Editing a nanobody against dynein light chain

The surface this nanobody covers on dynein light chain, from Protostomia, has two parts: a sheet with exposed hydrophobic side chains and backbone available for pairing, and a neighboring helix bearing charged and polar groups. All structures and binding effects described here are computational estimates and would have to be confirmed by experiment.

Target sequence: MIRDCDMSEEMQKEAVQQAERAVELHTVEKDIAQYIKKQFDKKYSPPWHCIVGQNFGSYVTHESNHFIYFYVGNLAILLFKTG

Starting nanobody: QVQLVESGGGLVQAGGSLRLSCAVSGRISGNSVFGWFRQAPGKEREFVATILDFIGIILYADSVKGRFTISRDTAKNMVFLQMNSLKIEDTALYYCAVVTDWDLAISLGSDDYNYWGQGTQVTVSS

Folding the sequences together gives this model.
């Protein structure tokens, strides 16, 4: 479930797909974050950053391009680009 | 190289408010991520709030959303946590922390933050 986004629909689909894959492959939240970041660094212009956690909500006051905040199950995922 | 000093804790009645401050010294990159964590006696340290102001994102634990507000004053190199509608279960030692690395792939667990303050005690009484 996408809660907030500032990226193309193509990138949104990719973020969700890679997150679903990461959760299938890994159980440790840090490993999930690392997997997603690495896939985005490969496919798009780096650097990308990923924060993963449970049981949190967000409030966004943004000026950024290229971020997405979404859930896979109970896991909240924030993926964003700098630079 | 980076130091964090929390202040503003104290004793407060349930339903009251406190504002915590975190003074940051040393060099901070533009991509730094600041957080507040808390640890109640006999419990593990838990995430409270995180600010990524360089991309305009703020995260809160569900237990504090709507009651707590994290903010940053970049000119004064300060991070704040405004705590309203305090509950007895908010009693804890509150820590300010920062991640300064460019290559962020972290969990919201405390293990990933590079620098930590000493903490400031918040005690909520009935």
């Amino acid at each position: 479930m996408i809660r907030d986004c500032d990226m193309s629909e193509e990138m949104q689909k990719e973020a969700v797909q890679q997150a679903e894959r990461a959760v299938e492959l890994h159980t440790v939240e840090k490993d999930i974050a690392q997997y997603i970041k690495k896939q985005f660094d490969k496919k798009y212009s780096p650097p990308w950053h990923c924060i993963v956690g449970q049981n949190f909500g967000s409030y966004v006051t943004h000026e950024s391009n290229h971020f997405i905040y979404f859930y896979v199950g109970n896991l909240a995922i924030l993926l964003f680009k700098t630079g | 190289q980076v130091q964090l000093v929390e202040s503003g804790g104290g004793l407060v009645q349930a339903g009251g408010s406190l504002r915590l401050s975190c003074a940051v010294s040393g060099r901070i990159s533009g991509n730094s991520v600041f957080g507040w964590f808390r640890q109640a006696p006999g419990k593990e340290r838990e995430f409270v709030a995180t600010i990524l102001d360089f991309i305009g994102i703020i995260l809160y634990a569900d237990s504090v959303k709507g009651r707590f507000t994290i903010s940053r004053d970049t000119a004064k190199n300060m991070v704040f946590l405004q705590m309203n509608s305090l509950k007895i279960e908010d009693t804890a030692l509150y820590y300010c922390a920062v991640v300064t690395d460019w290559d962020l792939a972290i969990s919201l667990g405390s293990d990933d933050y590079n620098y930590w303050g000493q903490g400031t005690q918040v005690t909520v009484s009935s």

Numbering is sequential along each chain, not by an antibody scheme. The binder's CDR3 forms backbone hydrogen bonds with target C50 and V52 and reaches the helix. CDR2 covers target I51, F56, L78 and F80, while framework residues Y60 and D62 pair with target G57 and N55. Each round edits the running best, initially this starting nanobody, and is compared with it.

Round 1 makes I55→L/L104→G. In CDR2, I55 rests on target F80; in CDR3, L104 contacts target H49 and pairs with the C50 backbone. The variant is predicted to bind more tightly and becomes the running best. L55 still covers target F80, and G104 gives up target H49 but keeps the backbone pairing. Binder D103 gains a salt bridge to target K30. Position 104 may matter chiefly for its backbone, though neither edit can be credited alone.

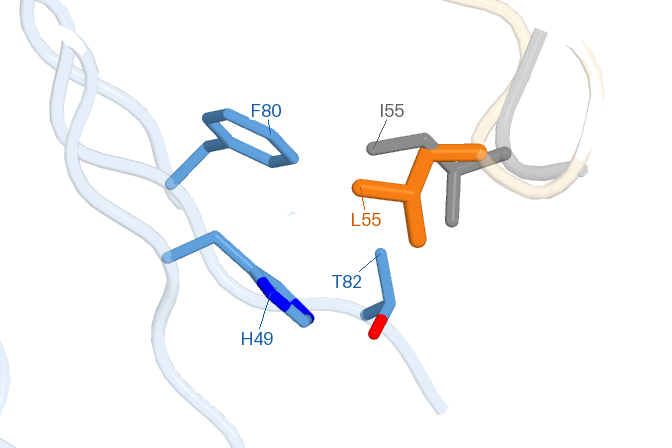
I55→L near target H49, F80 and T82, with the old binder overlaid on the new pose: old side chain gray, new orange, target residues blue. Each close-up shows one of several predicted models, with close polar atoms joined by dashes; only those that persist from model to model count as bonds in the text.

Round 2 tries L59→S/S107→H. L59 in CDR2 lies against target I51 and F56, and S107 in CDR3 against target E29. The modelled interaction gets far weaker, and both edits are dropped. The binder cannot be placed reliably, so its contacts are unknown. Serine may leave a hydrophobic patch uncovered, or histidine may crowd the helix.

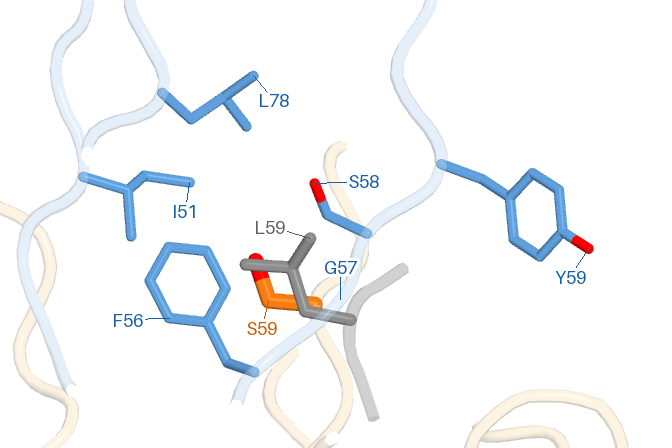
L59→S beside target I51, F56 and L78.

Round 3 tests D112→N, removing a negative charge from a CDR3 residue that touches target K30. Predicted binding is about unchanged, and the running best stays. N112 only grazes the lysine, while binder S107 gains a hydrogen bond to target E29. The charge seems to contribute little, as often happens where water competes for it.

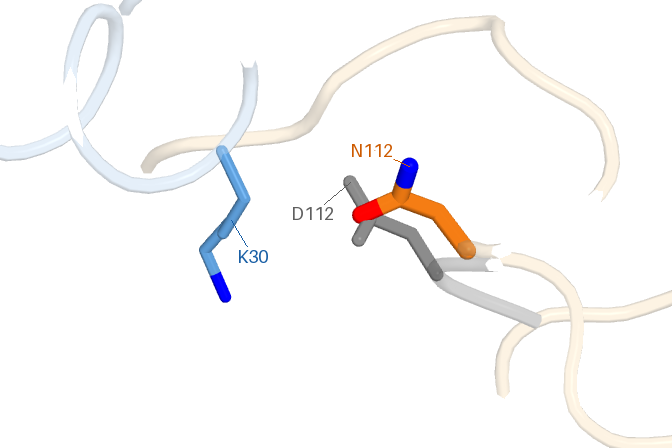
D112→N beside target K30.

Round 4 combines L55→M/S107→P, changing residues that contact target F80 and E29, respectively. This design is predicted to bind much more weakly and is set aside. No dependable binding arrangement emerges. Proline could distort the CDR3 backbone between two residues that pair with the target strand, although the more flexible methionine may share the blame.

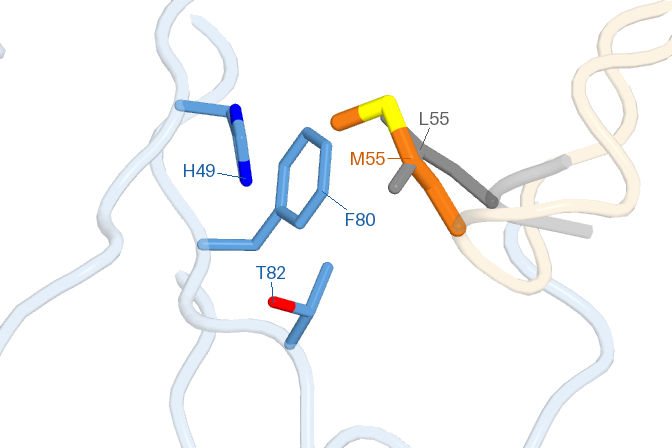
L55→M near target H49, F80 and T82.

Round 5 makes I106→L/D112→N. In CDR3, I106 covers target I51 and hydrogen-bonds to the C50 and V52 backbone; binder D112 touches target K30. The modelled interaction gets stronger, and both edits are carried forward. L106 keeps the same partners, N112 skims the lysine, and binder A105 and S107 gain helix contacts. Since D112→N alone was neutral, leucine is the likelier cause, perhaps because branching farther from the backbone lets the loop settle.

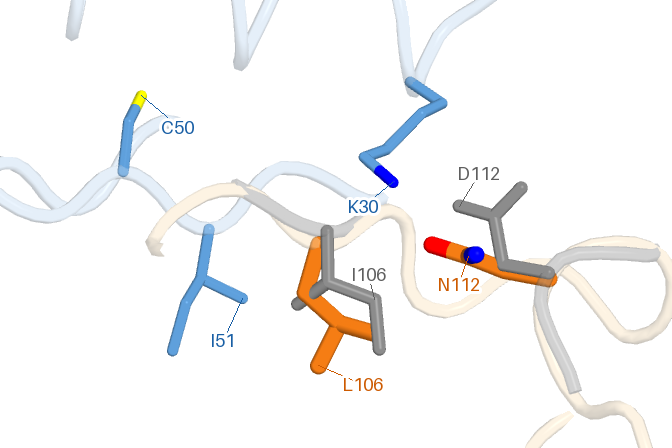
I106→L/D112→N with target K30, C50 and I51.

Round 6 introduces S29→Y/I57→L/S107→G. S29 in CDR1 has no lasting target contact, I57 in CDR2 touches target F80, and S107 lies against target E29 and K30, hydrogen-bonding to the former. Predicted to bind more tightly, this becomes the running best. Y29 remains unengaged, while L57 reaches target V60, L78 and F80. G107 itself hardly meets the target, but the backbone of binder L108 and G109 now hydrogen-bonds to target E29. Broader hydrophobic coverage and a closer approach to the helix could both contribute.

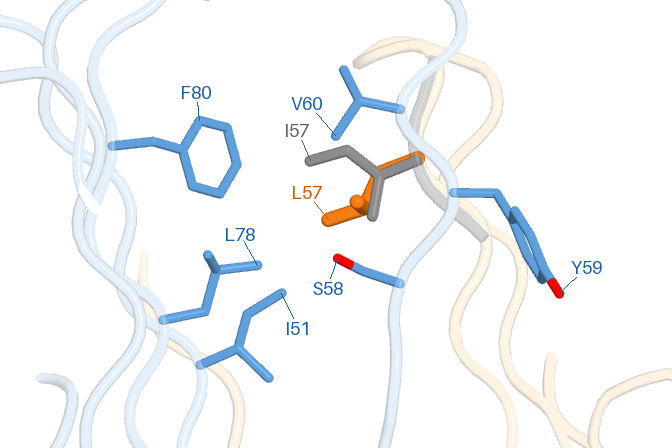
I57→L among target I51, V60, L78 and F80.

Round 7 tries G56→N/L59→Y/G104→S. The two glycines pair with the backbone of target T61 and C50, respectively, and L59 covers target I51, F56 and S58. The modelled interaction becomes much weaker, so nothing is kept. There is no trustworthy placement to inspect. Every edit adds bulk, making crowding plausible, and replacing glycines also restricts the backbone.

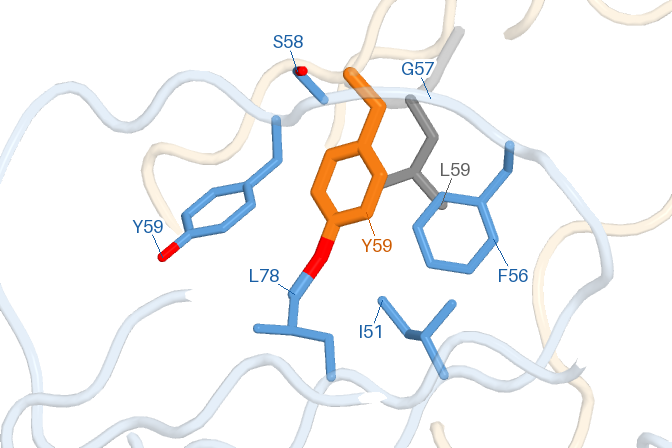
L59→Y beside target I51, F56 and S58.

Round 8 tests I58→T at a CDR2 residue whose backbone pairs with target Y59. The edit makes little difference to predicted binding and is not retained. T58 only brushes target S58, Y59 and V60. Apparently neither the isoleucine side chain nor that pairing is essential.

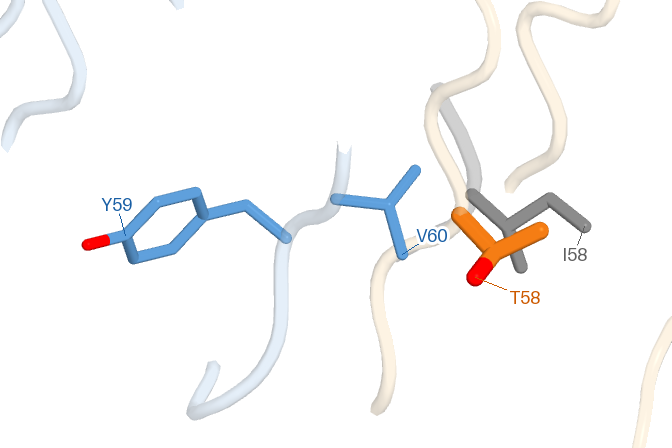
I58→T near target Y59 and V60.

Round 9 combines L55→S/I58→F/G107→E. L55 now rests on target H49 and F80, I58 pairs with target Y59, and G107 skims target E29, K30 and V52. The variant is predicted to bind far more weakly and is discarded. F58 adds contact with target T61, but S55 scarcely reaches target F80. E107 puts a negative charge beside target E29, which loses its hydrogen bonds to the CDR3 backbone. Repulsion, crowding and lost hydrophobic contact are all plausible costs.

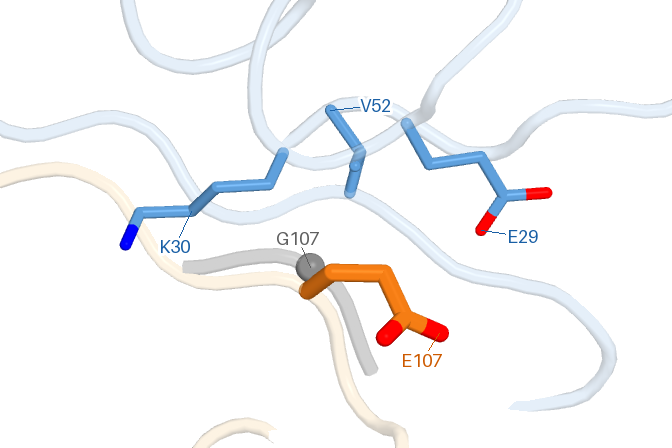
G107→E beside target E29, K30 and V52.

Round 10 makes L108→P. This CDR3 leucine sits against target I51, G53 and F56, while its backbone hydrogen-bonds to target V52 and E29. The modelled interaction gets weaker, and leucine stays. Proline retains only the contact with target I51. It lacks a backbone amide hydrogen and has less reach, which probably spoils both strand pairing and packing.

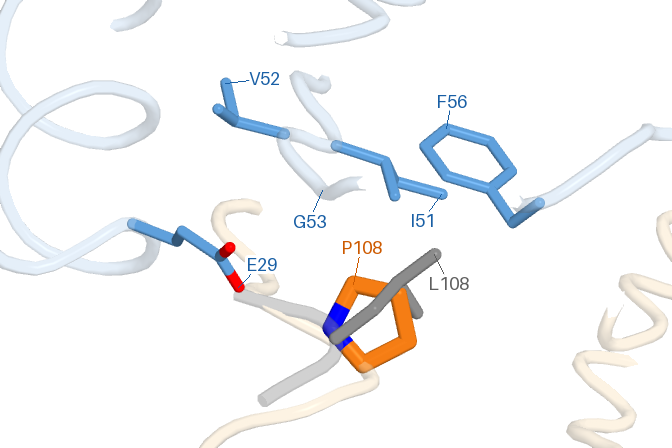
L108→P with target E29, I51, V52 and F56.

Round 11 tries L52→V/L57→I/L106→G. L52 in CDR2 and L106 both touch target I51, and L57 covers target V60, L78 and F80. The design is predicted to bind more weakly, leaving the running best in place. I57 still meets target L78 and F80, and G106 preserves the backbone pairing, but neither it nor binder V52 covers target I51. Hydrogen bonds alone may not make up for that lost packing.

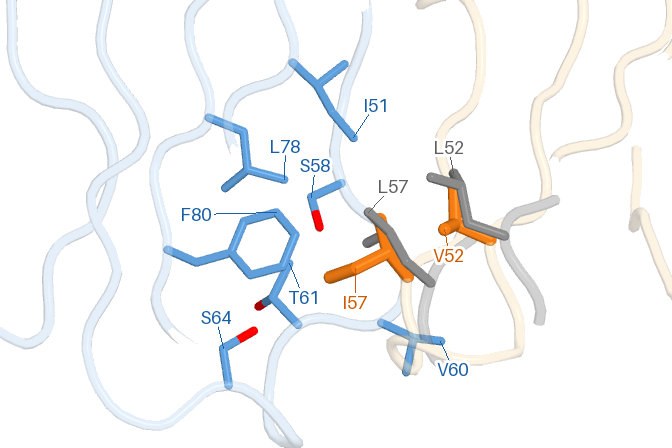
L52→V/L57→I near target I51, T61, L78 and F80.

Round 12 tests W102→Y, where the CDR3 tryptophan leans on target H49. The modelled interaction gets stronger, and tyrosine joins the running best. Y102 keeps the packing and adds a hydrogen bond to the histidine, while binder L57 gains target I51. A smaller aromatic with a hydroxyl seems to suit this spot, even though CDR2 loses backbone bonds to target Y59 and T61.

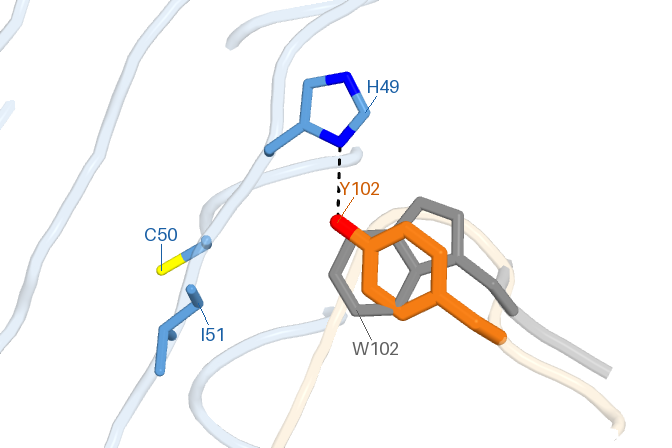
W102→Y beside target H49, C50 and I51.

Round 13 makes I58→S/G107→A. Both old residues make only glancing contacts, I58 with target S58 and Y59, and G107 with target E29, K30 and V52. Predicted binding stays about level, and the edits are not adopted. Binder S58 remains peripheral. A107 meets target E29 and K30, but the neighboring backbone bonds to E29 disappear, suggesting an even trade.

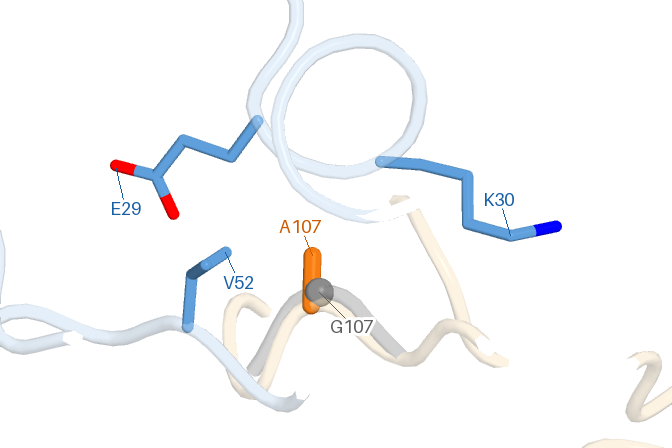
G107→A beside target E29, K30 and V52.

Round 14 combines G104→N/L108→Y. G104 pairs with target C50, and the L108 side chain covers target I51, G53 and F56. Far weaker binding is predicted, so both edits are dropped. Backbone pairing survives, and N104 adds contacts with target K37 and H49, but Y108 loses target F56. Tyrosine may fit the leucine's space poorly, or asparagine may strain the loop.

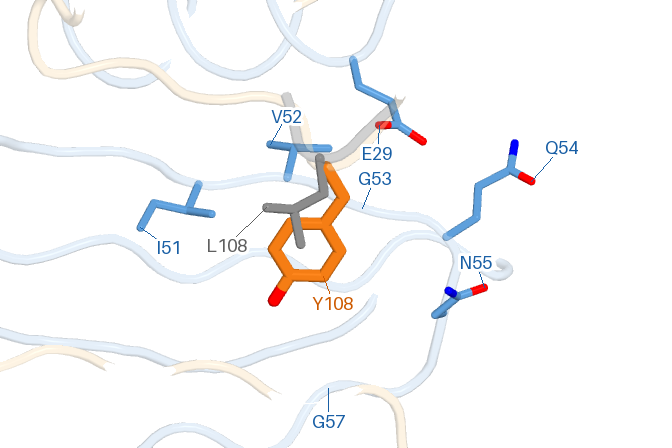
L108→Y near target E29, I51, V52 and G53.

Round 15 introduces F54→L/L59→M/G107→R. F54 in CDR2 grazes target E63, L59 rests on target I51 and F56, and G107 skims the helix. The modelled interaction gets much weaker, and the running best stands. L54 has no stable partner, M59 adds target S58, and R107 forms a salt bridge with target E29. However, binder L57 loses target L78 and F80, suggesting that the longer side chains disturb the fit on the sheet.

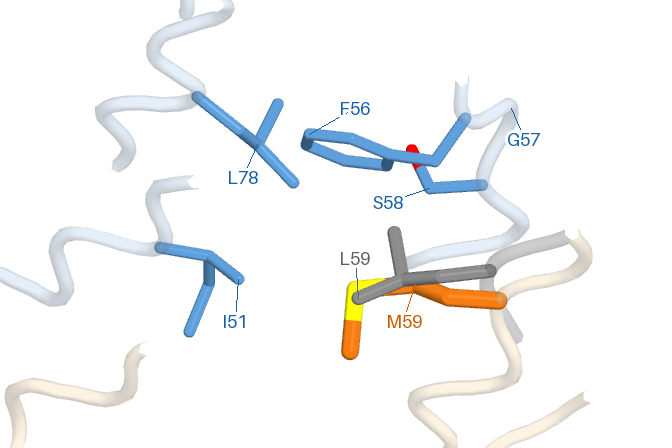
L59→M with target I51, F56, S58 and L78.

Round 16 tests the reversal L106→I. The leucine covers target I51 and pairs with target C50 and V52. With isoleucine, the nanobody is predicted to bind more weakly, so leucine remains. The direct contacts are unchanged and do not explain the result. Elsewhere, binder L57 loses target I51 and binder N112 loses target K30, hinting that side-chain shape here affects how the binder sits.

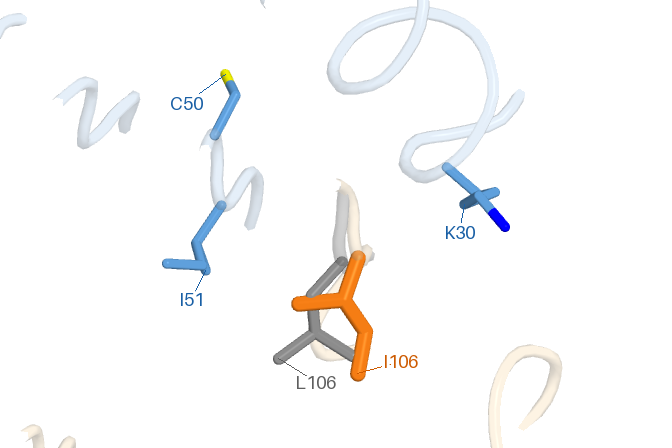
L106→I with target K30, C50 and I51.

Round 17 tries L55→F/L57→F/I58→F. L55 touches target H49 and F80, L57 covers target I51, L78 and F80, and I58 brushes target S58 and Y59. The modelled interaction gets weaker, and none is kept. F55 adds target T82, F57 exchanges target I51 for V60, and F58 stays peripheral. Rigid rings may match this surface less well than leucines, though the edits cannot be separated.

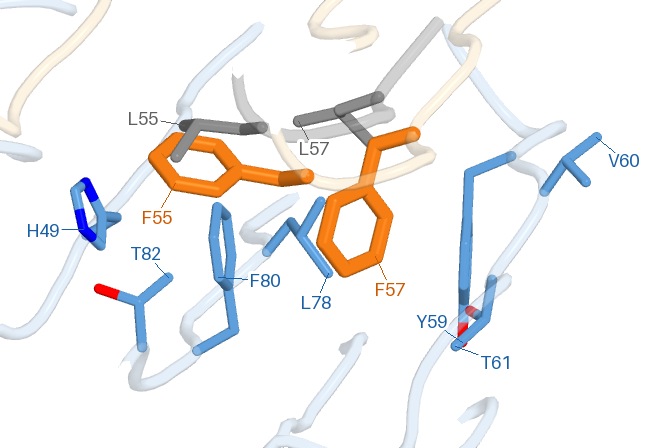
L55→F/L57→F near target H49, V60, L78, F80 and T82.

The overall best is the design from round 12, which carries S29→Y/I55→L/I57→L/W102→Y/L104→G/I106→L/S107→G/D112→N and is predicted to bind far more tightly than the starting nanobody.

Final sequence: QVQLVESGGGLVQAGGSLRLSCAVSGRIYGNSVFGWFRQAPGKEREFVATILDFLGLILYADSVKGRFTISRDTAKNMVFLQMNSLKIEDTALYYCAVVTDYDGALGLGSDNYNYWGQGTQVTVSS

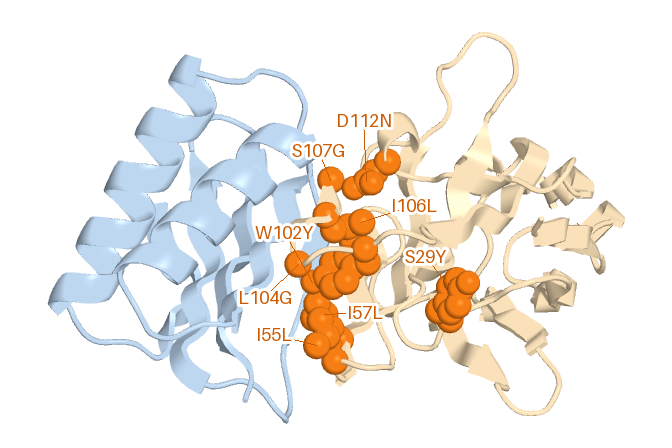
The final complex, with the target pale blue, the binder pale orange and side chains that differ from the start as orange spheres.

Against this target, the predictions favor a CDR3 whose backbone at 104, 106 and 108 pairs with target C50 and V52, with leucines covering the adjoining hydrophobic sheet. Single edits support binder L106 over target I51, L108 over target I51 and F56, and a hydrogen-bonding Y102 against target H49. Combined edits suggest, less directly, leucine at binder 55, 57 and 59, glycine at 104, and a very small residue at 107, where glycine appears to let the nearby backbone reach target E29. Binder Y60 and D62 supply further backbone pairing, and D103 offers an acid to target K30, whereas position 58 tolerates small polar residues and 112 needs no charge.

The predictions disfavor proline at binder 108 and isoleucine at 106. They also go against combinations that put proline or a large side chain of either charge at 107, replace L59, strip hydrophobic cover from target I51 or F80, or exchange the interface leucines for aromatic rings.